Researcher: The target is the YgjP-like metallopeptidase domain-containing protein from Johnsonella ignava.

Target sequence: MSKYNETEFIKLDSFYTKDIIYGWIHGTGGVLFRQKLSRWANIMGVHFNRACVKDLSSRWGSCSSNKNLNFCCKIFLLPESLADYIMVHELAHLRYLNHSQKFWDMVSTYIPDYKQRRNELKKYI

Starting nanobody, numbered sequentially: QVQLVESGGGLVQAGDSLRLSCAASGRTDSIAYLGWFRQAPGKERERVASISLSWGGTDYADSVKGRFTISRDNAKRTLYLQMNTLKPEDTAVYYCAAIDSSFKLYWGQGTQVTVSS

Modeller: All structures and binding effects here are predicted by computation, not measured.

Researcher: What do S101->D and L105->I do in the binder's CDR3?

Modeller: The mutant scores below the starting design, which remains our reference. S101 rests against target Y124, whereas aspartate hardly reaches it. Isoleucine keeps leucine's hydrophobic contact with target Y16. Over in CDR2, W55 loses its packing and hydrogen bond with target I75, so the cost may be partly indirect.

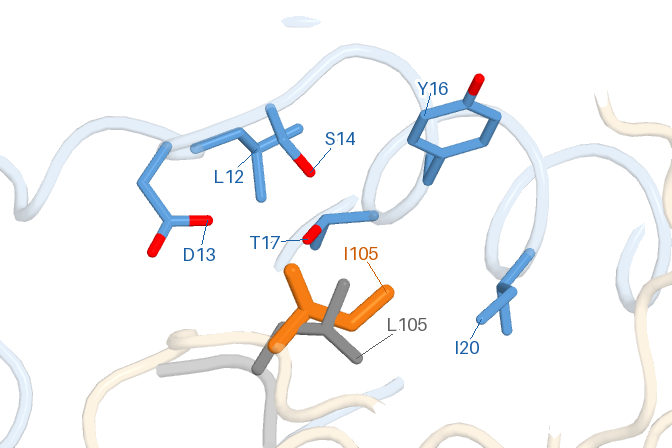
L105->I near target Y16, T17 and I20, with the old side chain gray, the new one orange and target residues blue. In every panel, a dashed line is a polar contact in that particular model; some don't hold up in repeat predictions, and the text doesn't count them.

Researcher: How about T58->I in CDR2 with S101->E?

Modeller: Computed binding goes down. Position 58 hydrogen-bonds to target T28 through its backbone, and isoleucine preserves that. Glutamate adds a hydrogen bond to target Y124, while binder S54 and D59 gain bonds to target F76 and T28, respectively. These contacts don't explain the decline.

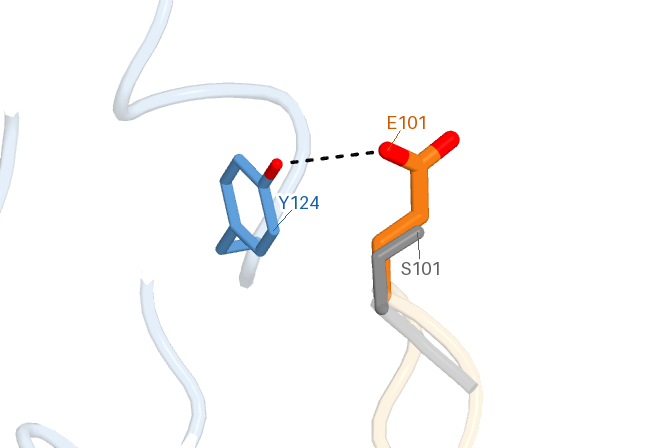
S101->E beside target Y124.

Researcher: And S50->P in CDR2 with L105->K?

Modeller: Predicted affinity decreases sharply, and no reliable bound arrangement emerges. In the reference, S50 only grazes target W24, and L105 lies against target Y16. Proline may distort the backbone, or lysine's charge may suit that hydrophobic contact poorly.

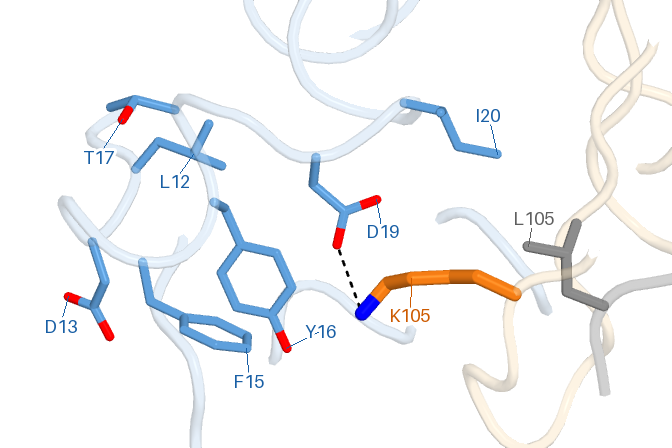
L105->K near target Y16, D19 and I20.

Researcher: What happens with S54->R in CDR2 and F103->H in CDR3?

Modeller: Computed binding goes up, and this mutant becomes the reference. Serine only skims the target, while the longer arginine lies along target L78 and P79. Histidine, a smaller and more polar ring, stays against target K74 and L77 but gives up Y124. Binder Y33 now reaches target I21, and hydrogen bonds form from G56 to target W24 and from S101 to the backbone of target L77, although W55 loses its bonds to the target backbone. Neither edit can take the credit alone.

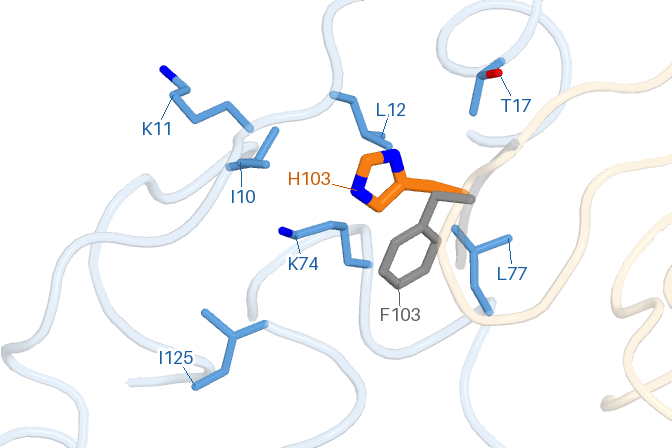
F103->H near target T17, K74 and L77.

Researcher: From there, what about S101->R and H103->F?

Modeller: The pair is predicted to be harmful. Arginine still touches target Y124 but loses serine's hydrogen bond to the backbone of target L77. Phenylalanine meets target K74 and L77 as histidine does. The lost bond may matter, even though binder R54 and W55 gain contacts.

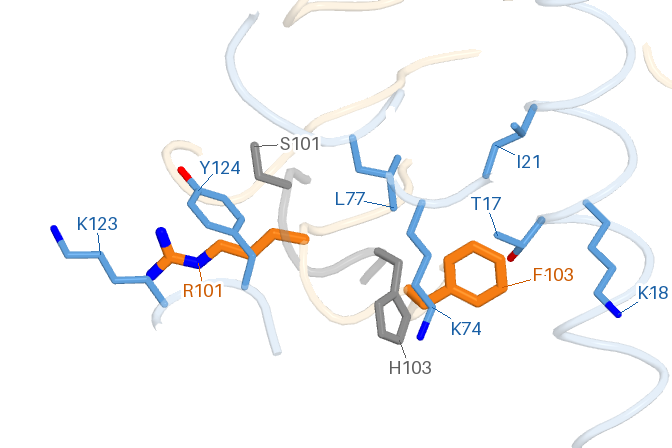
H103->F and S101->R with target K74, L77 and Y124.

Researcher: Suppose we combine Y33->R in CDR1, S50->L and S102->R in CDR3.

Modeller: That scores far below the reference, with no dependable placement on the target. The serines make little contact, but binder Y33 sits among target I20, I21, W24, F76 and L77. Putting a charge into that hydrophobic patch is a plausible cause, though the other edits may contribute.

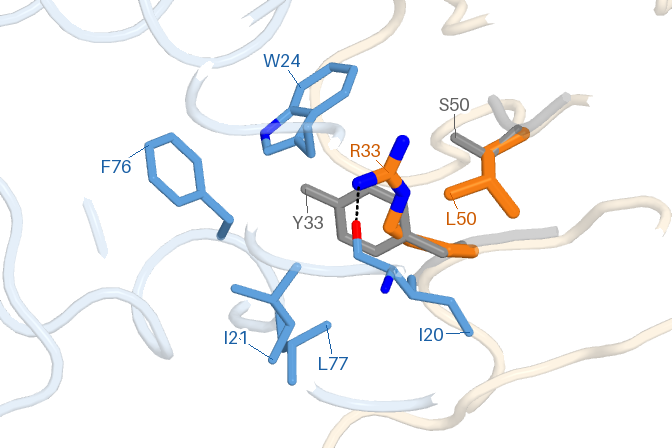
Y33->R and S50->L near target I20, W24, F76 and L77.

Researcher: What about S52->D and R54->K in CDR2, plus S101->N?

Modeller: Computed binding goes down steeply, and the complex is too uncertain to assign new contacts. All the original residues touch the target: S52 at W24, R54 at L78 and P79, and S101 at L77 and Y124. A carboxylate beside the tryptophan could be costly, but that is an inference.

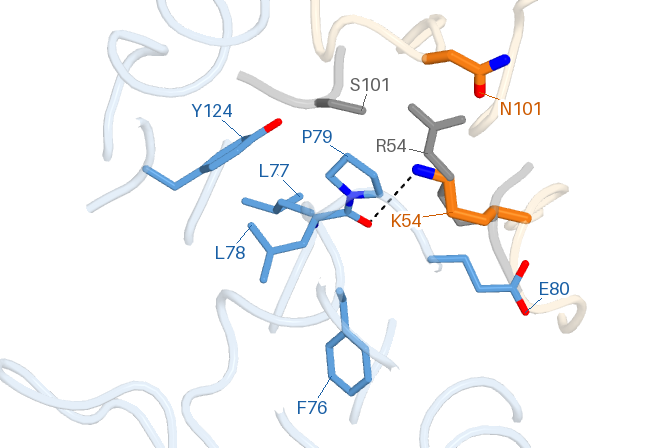
R54->K and S101->N near target L77, L78, P79 and Y124.

Researcher: How do Y33->F, R54->S and W55->F fare?

Modeller: Predicted affinity increases, making this the reference, with H103 carried along. Without the hydroxyl, binder F33 still contacts target I20, W24, F76 and L77, though no longer I21. The restored S54 trades arginine's packing for a hydrogen bond to the backbone of target L78. F55 keeps target W24 and F76 and adds A83, while letting go of L32, F33, K36 and M87. Binder S101 loses its bond to target L77. Plain nonpolar rings may fit this patch better, but the edits aren't separated.

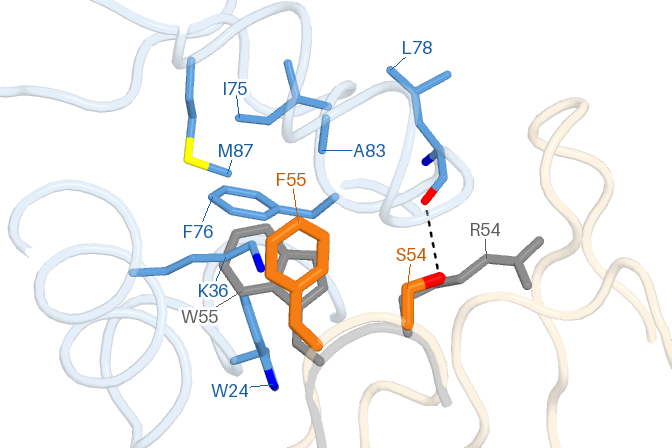
W55->F and R54->S with target W24, F76, L78 and A83.

Researcher: What follows from F55->N, G57->I and T58->D, all in CDR2?

Modeller: They are predicted to be very harmful, leaving no trustworthy pose. Asparagine removes the ring that meets target W24, F76 and A83. In the reference, the backbones of G57 and T58 hydrogen-bond to target W24 and T28, and a branched residue replacing glycine may prevent that loop shape.

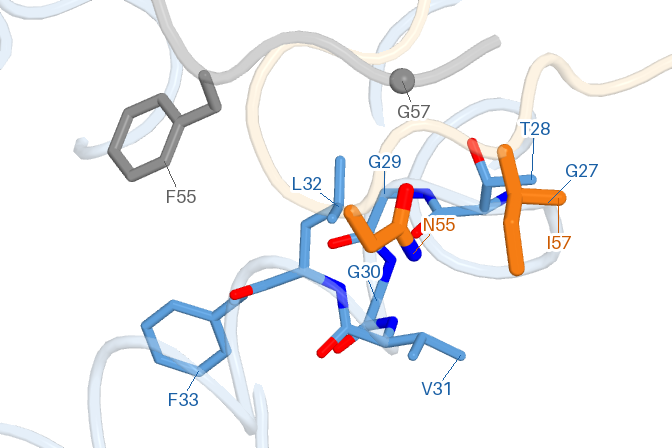
F55->N and G57->I laid onto the earlier design's pose, near target T28, L32 and F33.

Researcher: And H103->F with K104->G in CDR3?

Modeller: Predicted affinity is essentially unchanged, so the reference stays. Either ring at 103 lies against target K74 and L77. Neither lysine nor glycine at 104 has a lasting target contact, which probably explains the tolerance.

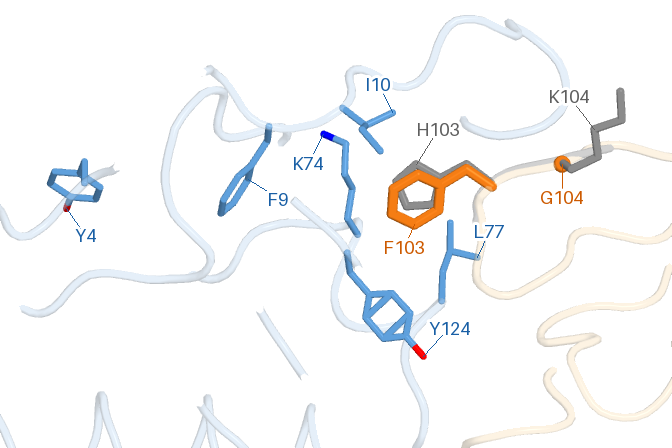
H103->F and K104->G near target F9, K74 and L77.

Researcher: What about F55->Y, G57->Y and K104->R?

Modeller: The mutant scores far below the reference. Y55 contacts target E80 instead of the hydrophobic W24, F76 and A83. Y57 leans on target W24 and L32, but the backbone bonds from binder 56 and 57 to W24 disappear. Binder F33 also loses target F76, and framework R47 loses its bond to the backbone of target D19. Position 104 stays out of steady contact, so added bulk in CDR2 seems the likelier cause.

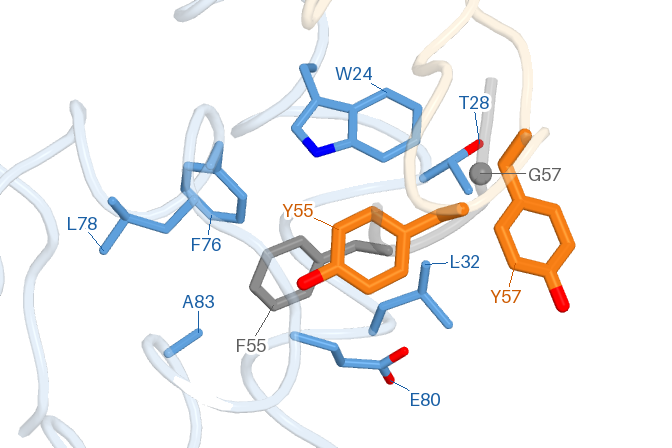
F55->Y and G57->Y with target W24, L32, F76 and E80.

Researcher: How does CDR2 respond to G56->S, G57->E and T58->G?

Modeller: Predicted affinity decreases greatly. The backbone hydrogen bonds from this stretch to target W24 and T28 vanish. S56 has no stable contact, E57 lies against target T28 and L32, and G58 scarcely meets T28. The binder shifts, and its F33 leaves target W24 and F76. New contacts elsewhere apparently don't compensate.

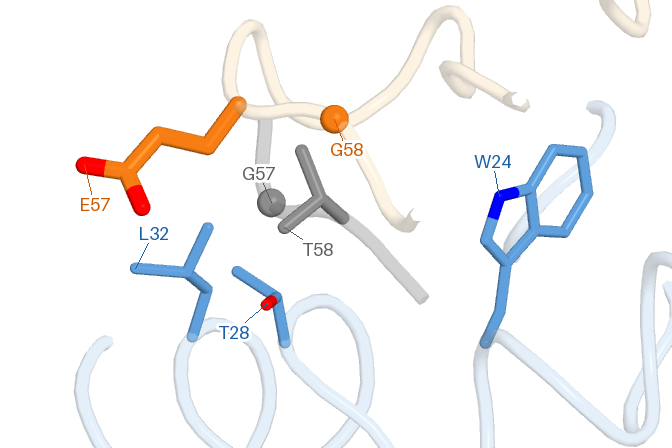
G57->E and T58->G beside target W24, T28 and L32.

Researcher: What of S102->G with H103->F?

Modeller: That is predicted to be harmless, but brings no gain and isn't kept. Position 102 has no persistent contact either way. Phenylalanine retains target K74 and L77 and adds T17, suggesting again that this site accepts either ring.

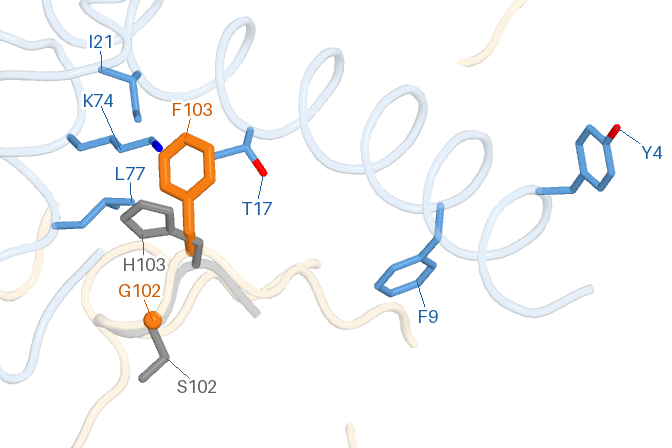
H103->F and S102->G near target T17, K74 and L77.

Researcher: And F55->L, T58->K and S102->R?

Modeller: Computed binding goes down. Leucine keeps target W24 and F76 and exchanges A83 for target F33, K36 and E80. K58 still bonds to target T28, but the backbone-to-backbone link is gone. R102 gains a hydrogen bond to the backbone of target K123. Losing the flat ring or the backbone link may outweigh that addition.

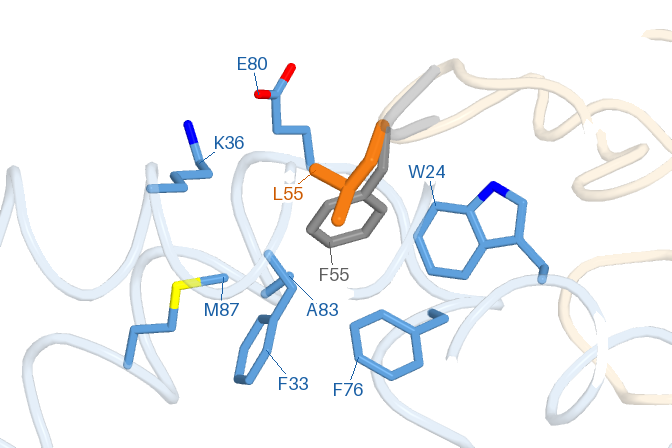
F55->L among target W24, F33, K36, F76 and E80.

Researcher: What do G57->K and H103->D give?

Modeller: Together they are predicted to be strongly harmful. Lysine touches target T28 and G29 in place of glycine's backbone bond to W24. Aspartate forms a salt bridge with target K74 and touches L12, but leaves L77. The binder moves, pulling its F33 away from target W24, F76 and L77, and the charge pair seems a poor substitute for that packing.

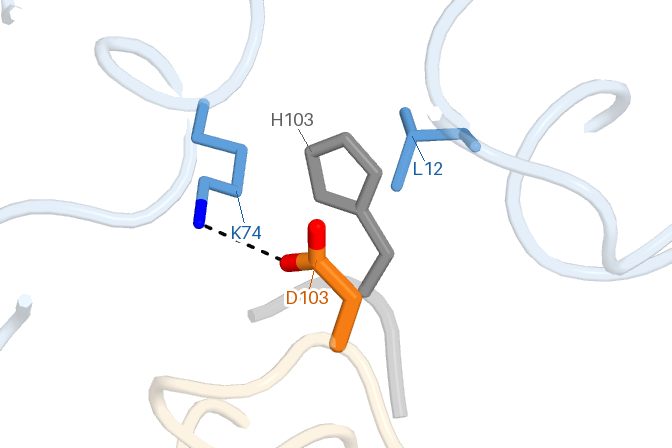
H103->D with target L12 and K74, the old binder laid onto the new pose.

Researcher: How about S50->T, S101->G and L105->R?

Modeller: There is a large decrease in predicted affinity. Threonine makes firmer contact with target I20, while glycine all but loses target Y124. Arginine stays against target Y16 and adds a bond to its backbone. Charge at a hydrophobic contact could be costly, but these modest changes don't account for the size of the drop.

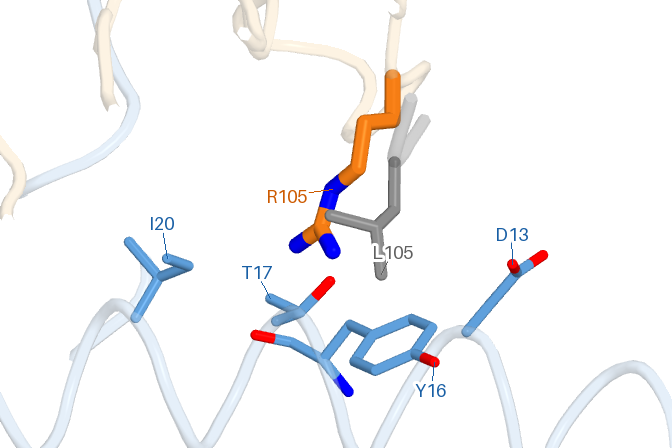
L105->R near target D13, Y16, T17 and I20.

Researcher: What happens with F33->Y, S101->R and H103->F?

Modeller: Computed binding goes down a long way. Binder Y33 keeps target I20 and W24 but loses F76 and L77. R101 hydrogen-bonds to target Y124, which F103 now also touches. Meanwhile, CDR2 loses its glycine bonds to target W24 and its backbone-to-backbone link with T28. Tyrosine reaches the whole patch in an earlier reference, so any cost of its hydroxyl probably depends on the surrounding residues.

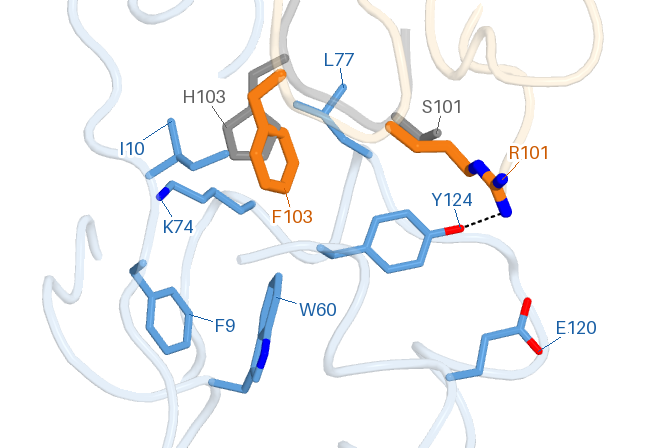
H103->F and S101->R near target K74, L77 and Y124.

Researcher: And D59->F in CDR2 with I99->H in CDR3?

Modeller: This scores far below the reference. F59 keeps aspartate's contact with target G23 but loses W24. I99 spans target T17, I20 and L77, whereas histidine keeps only T17, to which it hydrogen-bonds. The binder repositions, its A32 leaving target L77 and its F33 leaving target W24 and F76. A polar ring may fill isoleucine's hydrophobic site poorly, though bulk at 59 could also be responsible.

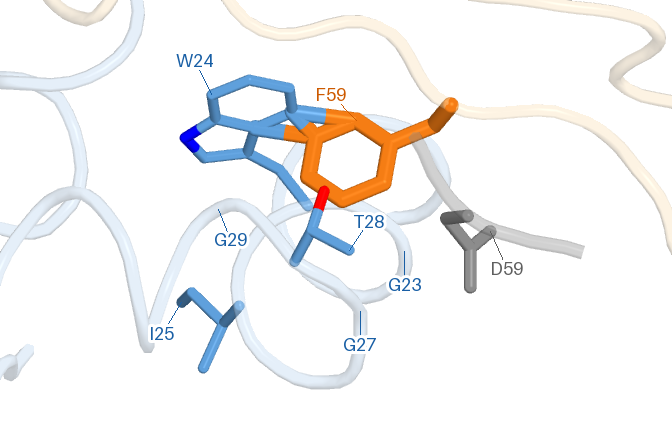
D59->F near target G23, W24 and T28.

Researcher: Which design comes out best overall?

Modeller: The one carrying Y33->F, W55->F and F103->H, with position 54 back at serine. It scores far above the start, and its interface is predicted with confidence.

Final sequence: QVQLVESGGGLVQAGDSLRLSCAASGRTDSIAFLGWFRQAPGKERERVASISLSFGGTDYADSVKGRFTISRDNAKRTLYLQMNTLKPEDTAVYYCAAIDSSHKLYWGQGTQVTVSS

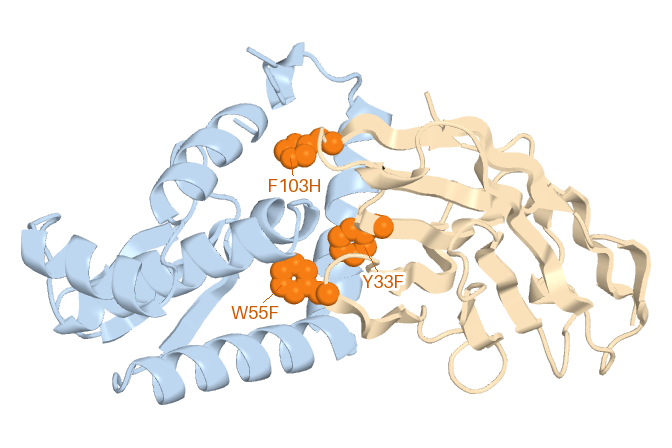
The final complex, with the target pale blue, the binder pale orange and side chains that differ from the start as orange spheres.

Researcher: What does this target want from a binder?

Modeller: The predictions favor nonpolar side chains over target I20, W24, F76 and L77, supplied by phenylalanines at binder 33 and 55 and isoleucine at 99. They also favor G56, G57 and T58 in CDR2, whose backbone bonds to target W24 and T28, and small serines at 50, 52 and 101. Binder L105 and framework F37, R45 and W107 surround target Y16, while R47 forms a salt bridge with target D19. At binder 103, either histidine or phenylalanine suits target K74 and L77, and 102 and 104 tolerate glycine.

Because the edits come in groups, the cautions are inferences: avoid charge at binder 33 or 105, polar replacements at 55 or 99, and larger residues at 57. An added hydrogen bond or salt bridge is not expected to pay for disturbing the hydrophobic patch or the CDR2 backbone.